The target is a bacterial DUF952 domain-containing protein.

Target sequence: MTSAPDPAPAAPGAEAAEAAEDRPLWHLAEEVHWQEALRAGSYERSTRGASLAEVGFIHASWPEQLPGVAKLLYARAAEPLVVLEIDPRALAQAGVEVREEPGDPDDPASPLFPHLYGPLPVAAVTRTRPAAVQKGWLDLGPWQDVAAC

Starting nanobody sequence: EVQLVESGGGLVQPGGSLRLSCAASGRPVIVLVMAWYRQAPGKGRELVAGILLEILTKYADSVKGRFTISRDNAKNTLYLQMNSLRPEDTAVYYCAATFASGLGVSFINPNSFVYWGQGTLVTVSS

Predicted complex (target, then binder):
């Protein structure tokens, strides 16, 4: 058993910001809109299929936030769904700004969500998985790599 | 494109009741964030009540306990039931809608809403 001394505690804001930038982002999409994006090269929808132009940003989440998003916003969605896993470094390379903004803008203390201020390039999506919401429960299928065509 | 058409306004005595309707077209109301606003003469538009998707409602303090927002998804219609009306409730009432974007819509800021109806006048007077 090896034991190394603990590093000095980092400033909480700095370490949290770095960890957030390294984490993948998830977006719960309708399968039909993802298929359109594969043909077009970019995904330009937000919540429940509203367009990027209509909303101004694409609503995304951290992985641990997605069950709550599914329960609140997709509980009665009948369409096939898919989770898009998004590489934040690829977003930065494409010039897409990610803002962490309160989920409820009338309550600045509400949890923050990542919002993408720009179109999501298909190249920034590393993998997808089928999704469904059943009685408020997010049910996820296996991961699938995005095909290179 | 969403279109909103209000109805149900009119003249009513203090203590009376009215029900406003807002017929929506273009998109199902279940995917919309919707609200009722009102504008009294010489004042800005203020929130009366809002509904986020299926379950979250919000009310102005001045109408809590007297007004109820609801919707009928099959008729694609938003409602405002107004009870115990007061002269201070006199205003043009507007139906407003925007697209759901997580929980990212401010009900306090009317500029959060993209689509507006023409308004229906409610007058509370003896």
């Amino acid at each position: 058993m090896t034991s190394a001394p603990d590093p000095a505690p980092a400033a909480p804001g700095a370490e949290a910001a770095e960890a957030a930038e390294d984490r993948p982002l998830w977006h719960l999409a309708e399968e039909v809109h993802w298929q359109e994006a594969l043909r077009a090269g970019s995904y330009e929808r937000s919540t429940r299929g509203a367009s990027l132009a209509e909303v101004g940003f694409i609503h995304a989440s951290w992985p641990e936030q997605l069950p709550g998003v599914a329960k609140l916003l997709y509980a009665r969605a009948a369409e096939p769904l898919v989770v898009l896993e998004i590489d934040p470094r690829a977003l930065a390379q494409a010039g897409v700004e990610v803002r962490e903004e309160p989920g409820d803008p009338d309550d600045p203390a509400s949890p923050l969500f990542p919002h993408l201020y720009g179109p999501l390039p298909v190249a920034a999506v590393t993998r997808t998985r089928p999704a469904a919401v059943q009685k408020g429960w997010l049910d996820l299928g296996p991961w699938q790599d995005v095909a290179a065509c | 494109e969403v279109q909103l058409v209000e109805s149900g306004g009119g003249l009513v005595q203090p203590g009376g009741s009215l029900r406003l309707s807002c017929a929506a077209s273009g998109r199902p109301v279940i995917v919309l964030v919707m609200a009722w606003y009102r504008q009294a003469p010489g004042k800005g538009r203020e929130l009366v009540a809002g509904i986020l998707l299926e379950i979250l409602t919000k009310y102005a303090d001045s109408v809590k306990g007297r007004f109820t927002i609801s919707r009928d998804n099959a008729k694609n219609t938003l409602y405002l039931q107004m009870n115990s009306l007061r002269p201070e409730d006199t205003a043009v009432y507007y139906c407003a809608a925007t697209f759901a974007s997580g929980l990212g819509v401010s009900f306090i800021n009317p500029n959060s809403f993209v689509y507006w109806g023409q308004g229906t006048l409610v007058t509370v007077s003896s």

All structures and binding effects described here are computed, not measured.

Round 1 makes the binder edits L53->M in CDR2 and S101->G in CDR3. As a result, predicted affinity toward the target is gained. M53 rests against target L73, as the leucine does. S101 lies against target F57, whereas glycine only grazes it and neighbors such as T47, V55 and H59. Glycine may let the loop settle more easily, but neither edit is tested alone. Both are carried forward.

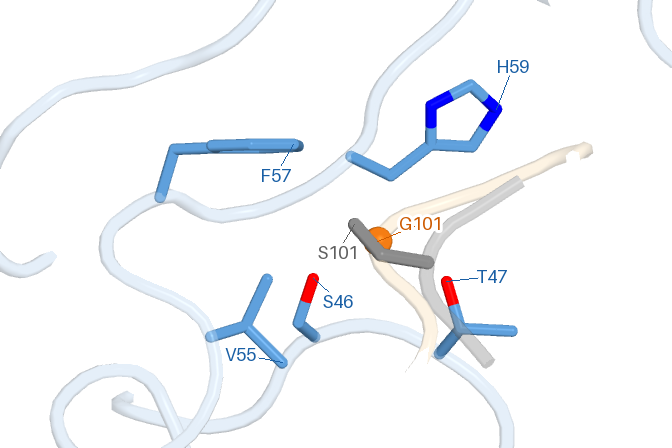
S101->G beside target S46, T47, V55, F57 and H59, with the old side chain gray, the new one orange and target residues blue. The close-ups each come from a single predicted structure, whose polar contacts are dashed; the text follows the consensus of the predictions, so the two can differ.

Round 2 tries G104->Q and S106->K in CDR3. Versus the running best, this variant is predicted to be a much weaker binder. Before the edits, G104 forms a backbone hydrogen bond with target G103, and S106 hydrogen-bonds to target D106. The variant cannot be placed reliably, so its contacts are unknown. Long side chains may not fit this close approach, even a lysine beside an aspartate. Neither edit is kept.

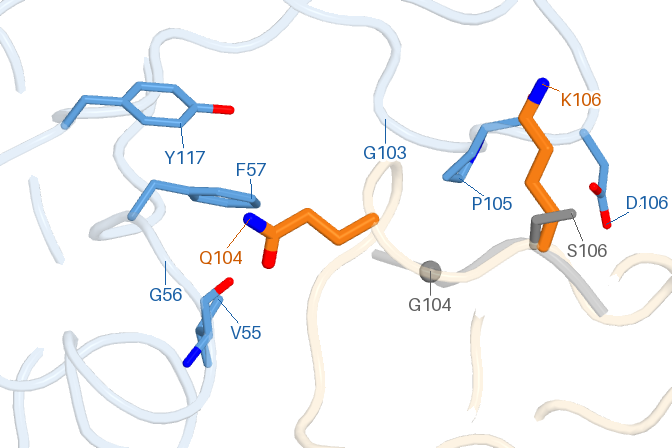
G104->Q and S106->K laid onto the earlier design's pose, near target F57, G103, P105 and D106.

Round 3 pairs A100->L with S106->L in CDR3. Placed in the running best, they shift modelled binding very unfavorably. A100 only brushes target T47 and V55, while S106 offers target D106 a hydroxyl that leucine lacks. No dependable complex emerges. Losing that hydrogen bond could explain both this round and round 2, though each includes another edit. The running best stands.

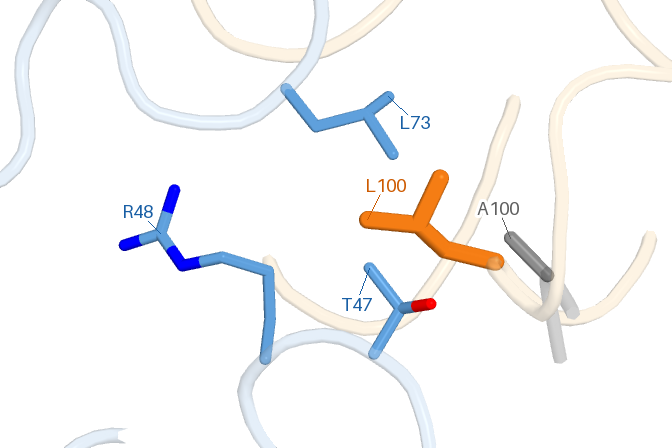
A100->L with target T47, R48 and L73.

Round 4 introduces V31->L in CDR1 and A100->M in CDR3. After these edits, computed affinity for the target is higher. The old side chains scarcely reach the target, but L31 lies against target R48, and M100 against T47 and R48. The longer nonpolar chains probably cover this target loop better, including the arginine's hydrocarbon stem. Binder E54 loses its packing against target R76, but both edits are kept.

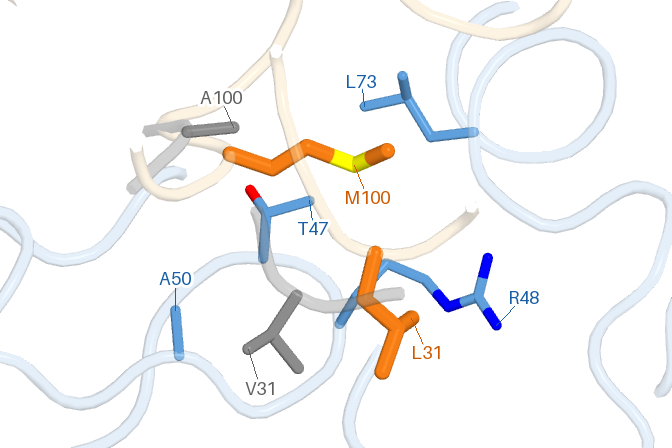
A100->M and V31->L with target T47, R48, A50 and L73.

Round 5 tests R27->K in CDR1 and K58->T in CDR2. Once they are introduced, the nanobody is expected to become a far weaker binder. In the running best, R27 forms a salt bridge with target E54, and K58 with target D106. The variant has no trustworthy placement. Threonine removes a charge, and lysine lacks arginine's reach and forked tip, so disrupted charge pairing is a plausible cause. Both edits are dropped.

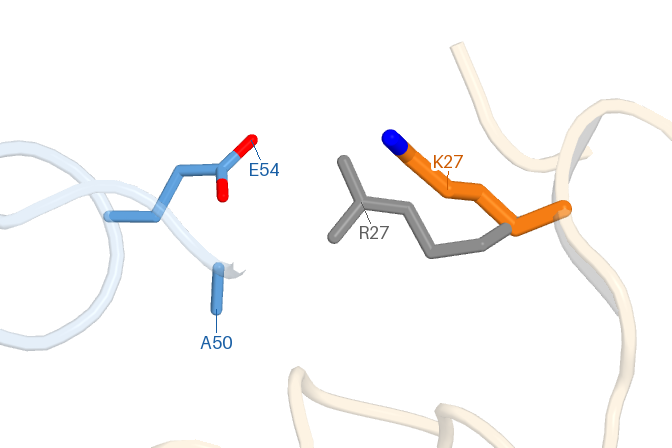
R27->K laid onto the earlier design's pose, near target A50 and E54.

Round 6 makes L31->R in CDR1 and L103->R in CDR3. Predicted binding with these edits worsens sharply. L31 sits against target R48, and L103 among target L72, L73, G103 and F113. How the variant would sit is unresolved, but the edits presumably bring one positive charge next to another and push a charge into a largely nonpolar patch. Both leucines stay.

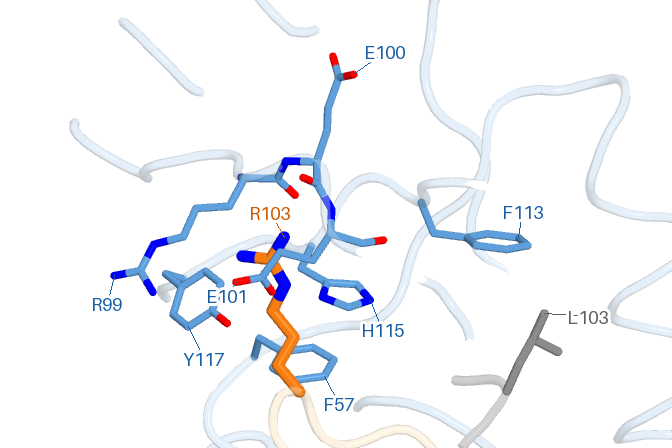
L103->R laid onto the earlier design's pose, near target F57, E101, F113 and H115.

Round 7 combines I30->D in CDR1 with G104->S in CDR3. As a result, the design gains modelled affinity. I30 hardly meets target R76, and D30 makes no lasting contact. S104 keeps the backbone hydrogen bond to target G103 and adds hydrogen bonds to target H115 and the backbone of P102, although binder L103 leaves target F113. The small hydroxyl side chain seems the likelier contributor, but the pair is not separated. Both edits enter the running best.

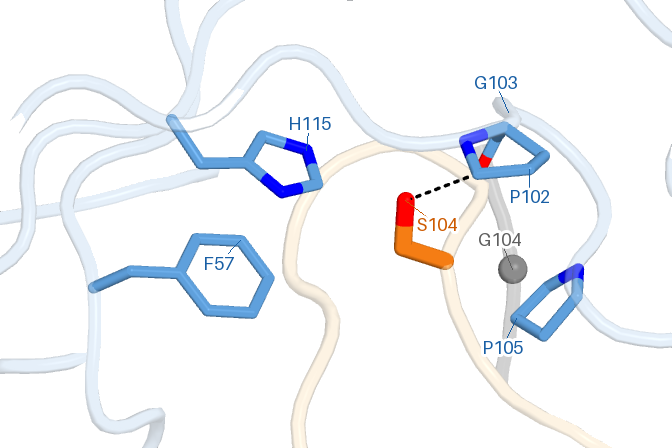
G104->S with target F57, P102, G103, P105 and H115.

Round 8 tries G102->F and S104->G in CDR3. Versus the running best, the variant is computed to be much the weaker binder. The backbone hydrogen bond from G102 to target T47 disappears, and F102 only skims T47 and H59. G104 loses the serine's bonds to target P102, G103 and H115. Binder L103 gains contact with target G103 and F113, apparently too little to offset the lost bonds. Neither edit is retained.

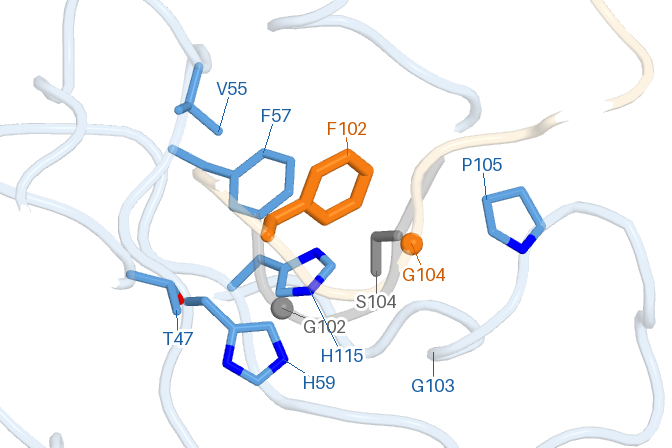
G102->F and S104->G with target T47, H59, G103, P105 and H115.

Round 9 tests G101->A alone in CDR3. Placed in the running best, it leaves predicted binding about where it was. Glycine lightly touches target S46, T47, V55, F57 and H59, while alanine's methyl group settles against F57. There seems to be room for a methyl but little benefit from it, and G101 remains.

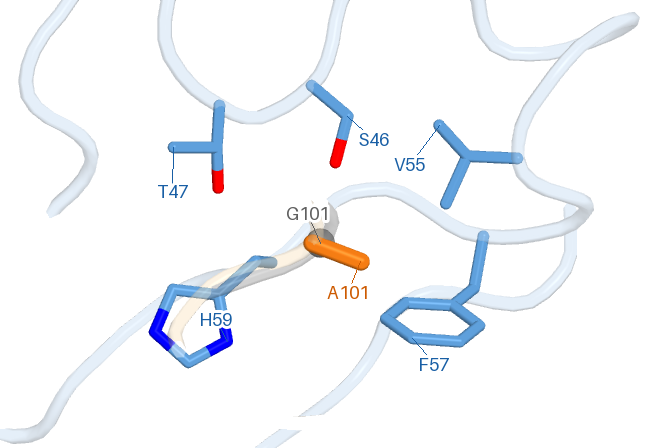
G101->A with target S46, T47, V55, F57 and H59.

Round 10 introduces L31->Y in CDR1 and F107->N in CDR3. After these edits, expected affinity is far lower. Beforehand, L31 leans on target R48 and the backbone of F107 hydrogen-bonds to target D106; afterward, no reliable arrangement is found. Asparagine could make the same backbone bond, so the contacts do not settle the cause. Tyrosine may be too bulky, or the F107 ring may support the loop's shape. Both edits are discarded.

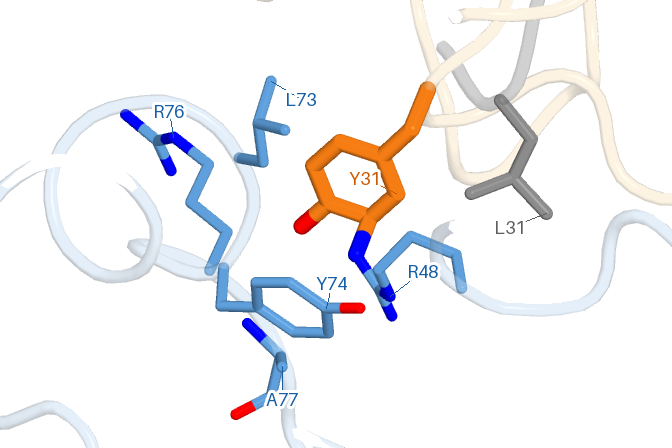
L31->Y with target R48, L73, Y74, R76 and A77.

Round 11 makes the single CDR2 edit M53->G. Once it is introduced, the nanobody becomes a tighter binder in the prediction. Glycine gives up the methionine's packing against target L73 and only grazes L72 and L73. However, binder E54 gains a backbone-to-backbone hydrogen bond with target L72, and binder L56 now rests against the same residue. Removing the side chain probably lets CDR2 fit more closely against this target helix. The edit is carried forward.

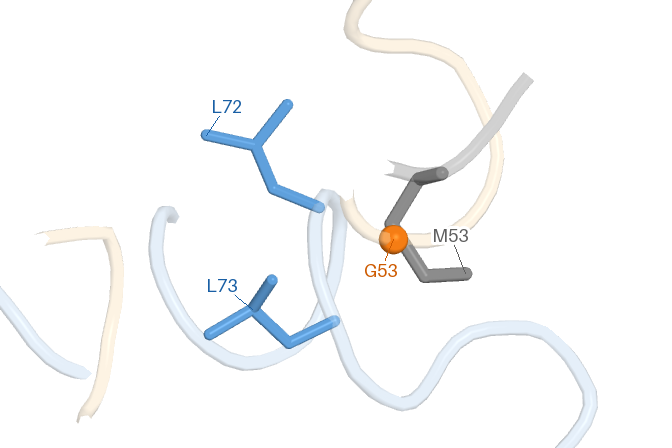
M53->G with target L72 and L73.

Round 12 pairs the binder edits E54->D in CDR2 and M100->H in CDR3. Computed binding with them worsens. D54 still touches target R76, but lacks the glutamate's salt bridge to it and backbone bond to target L72. H100 keeps target T47 and loses R48, while binder F99 picks up target A50. The shorter acid and the stiffer ring may each lack the necessary reach. The running best is unchanged.

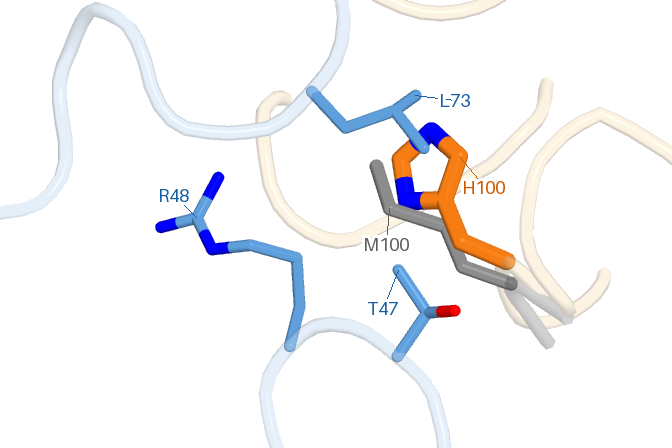
M100->H with target T47, R48 and L73.

Round 13 tries D30->E in CDR1 and I108->S in CDR3. As a result, predicted affinity is neither appreciably gained nor lost. Either acid at position 30 only brushes target R48. S108 keeps the backbone hydrogen bond to target D106 and trades the isoleucine's packing for a further hydrogen bond to that residue, perhaps an even exchange. Neither edit is adopted.

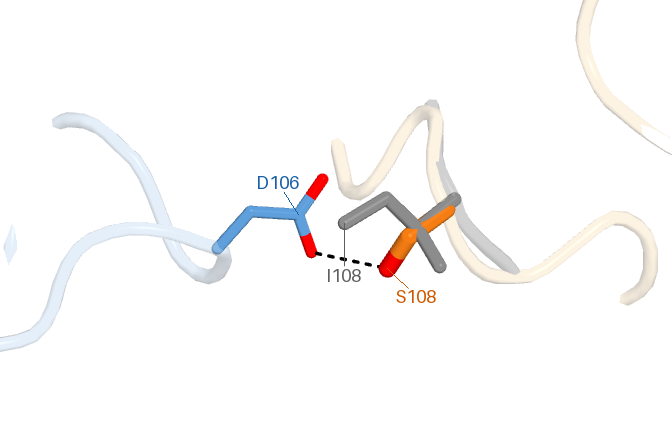
I108->S with target D106.

Round 14 tests G101->P and I108->L in CDR3. Versus the running best, the variant is modelled as a far weaker binder. P101 lies against target F57, and L108 keeps the isoleucine's contacts with target D106. Binder L52 and L103 even gain packing against target L73 and F113, respectively, so the contacts do not explain the loss. Since alanine is tolerated at 101, proline's constrained backbone is one suspect. Both edits are set aside.

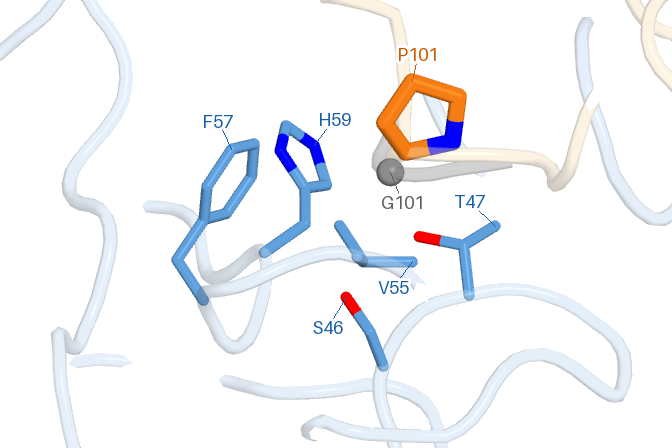
G101->P with target S46, T47, V55, F57 and H59.

Round 15 combines F99->A and L103->I in CDR3. Placed in the running best, they shift predicted binding unfavorably. A99 still meets target E54, and I103 adds target G103 and F113 to its contacts with L72 and L73. Binder M100 reaches target L73 and binder Y115 hydrogen-bonds to target E54, but binder I55 leaves target L72. That loss, or the missing aromatic ring, may outweigh the gains, though the contacts give no clear answer. Neither edit is kept.

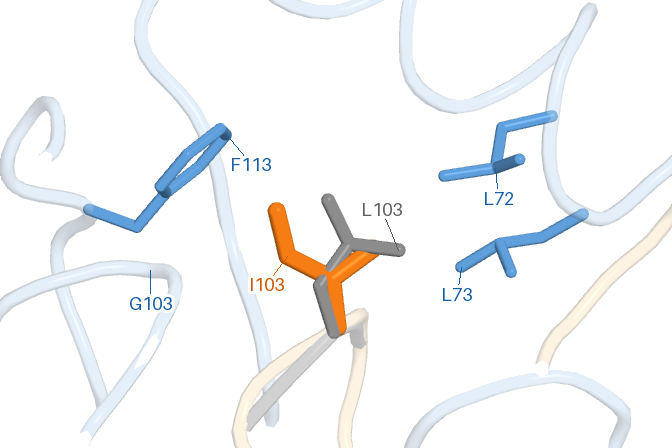
L103->I with target L72, L73, G103 and F113.

The best design overall is the round 11 variant, which is predicted to bind far better than the start. It differs from the start by I30->D, V31->L, L53->G, A100->M, S101->G and G104->S.

Final sequence: EVQLVESGGGLVQPGGSLRLSCAASGRPVDLLVMAWYRQAPGKGRELVAGILGEILTKYADSVKGRFTISRDNAKNTLYLQMNSLRPEDTAVYYCAATFMGGLSVSFINPNSFVYWGQGTLVTVSS

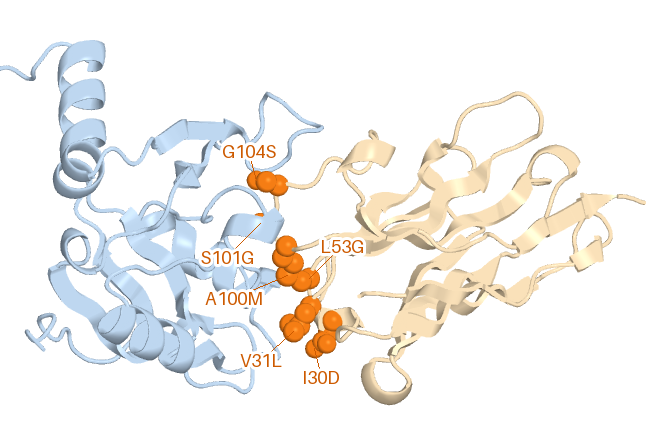
The whole final complex, with the target pale blue, the binder pale orange and side chains that differ from the start as orange spheres.

The predictions favor a CDR3 that lies close to the target's loops through small residues and hydrogen bonds. Binder position 101 suits glycine or alanine, G102 bonds to target T47, and S104 to target G103 and H115. Binder S106 and the backbones of F107 and I108 engage target D106. Around these, the favored design sets nonpolar side chains: L31 and M100 on target R48, F99 on target E54, and I55, L56 and L103 on the target helix bearing L72. Glycine at binder position 53 appears to help its neighbors reach that helix. Long charged side chains complete the interface, pairing binder R27 with target E54, binder E54 with target R76, and binder K58 with target D104 and D106.

Binder positions 30 and 108 seem to allow some variation. The predictions disfavor variants with proline at 101, larger side chains at 102, 104 or 106, arginine at 31 or 103, tyrosine at 31, histidine at 100, shortened salt-bridge partners, or loss of the ring at 99 or 107. These cautions all come from paired edits, so the share due to any one position remains uncertain.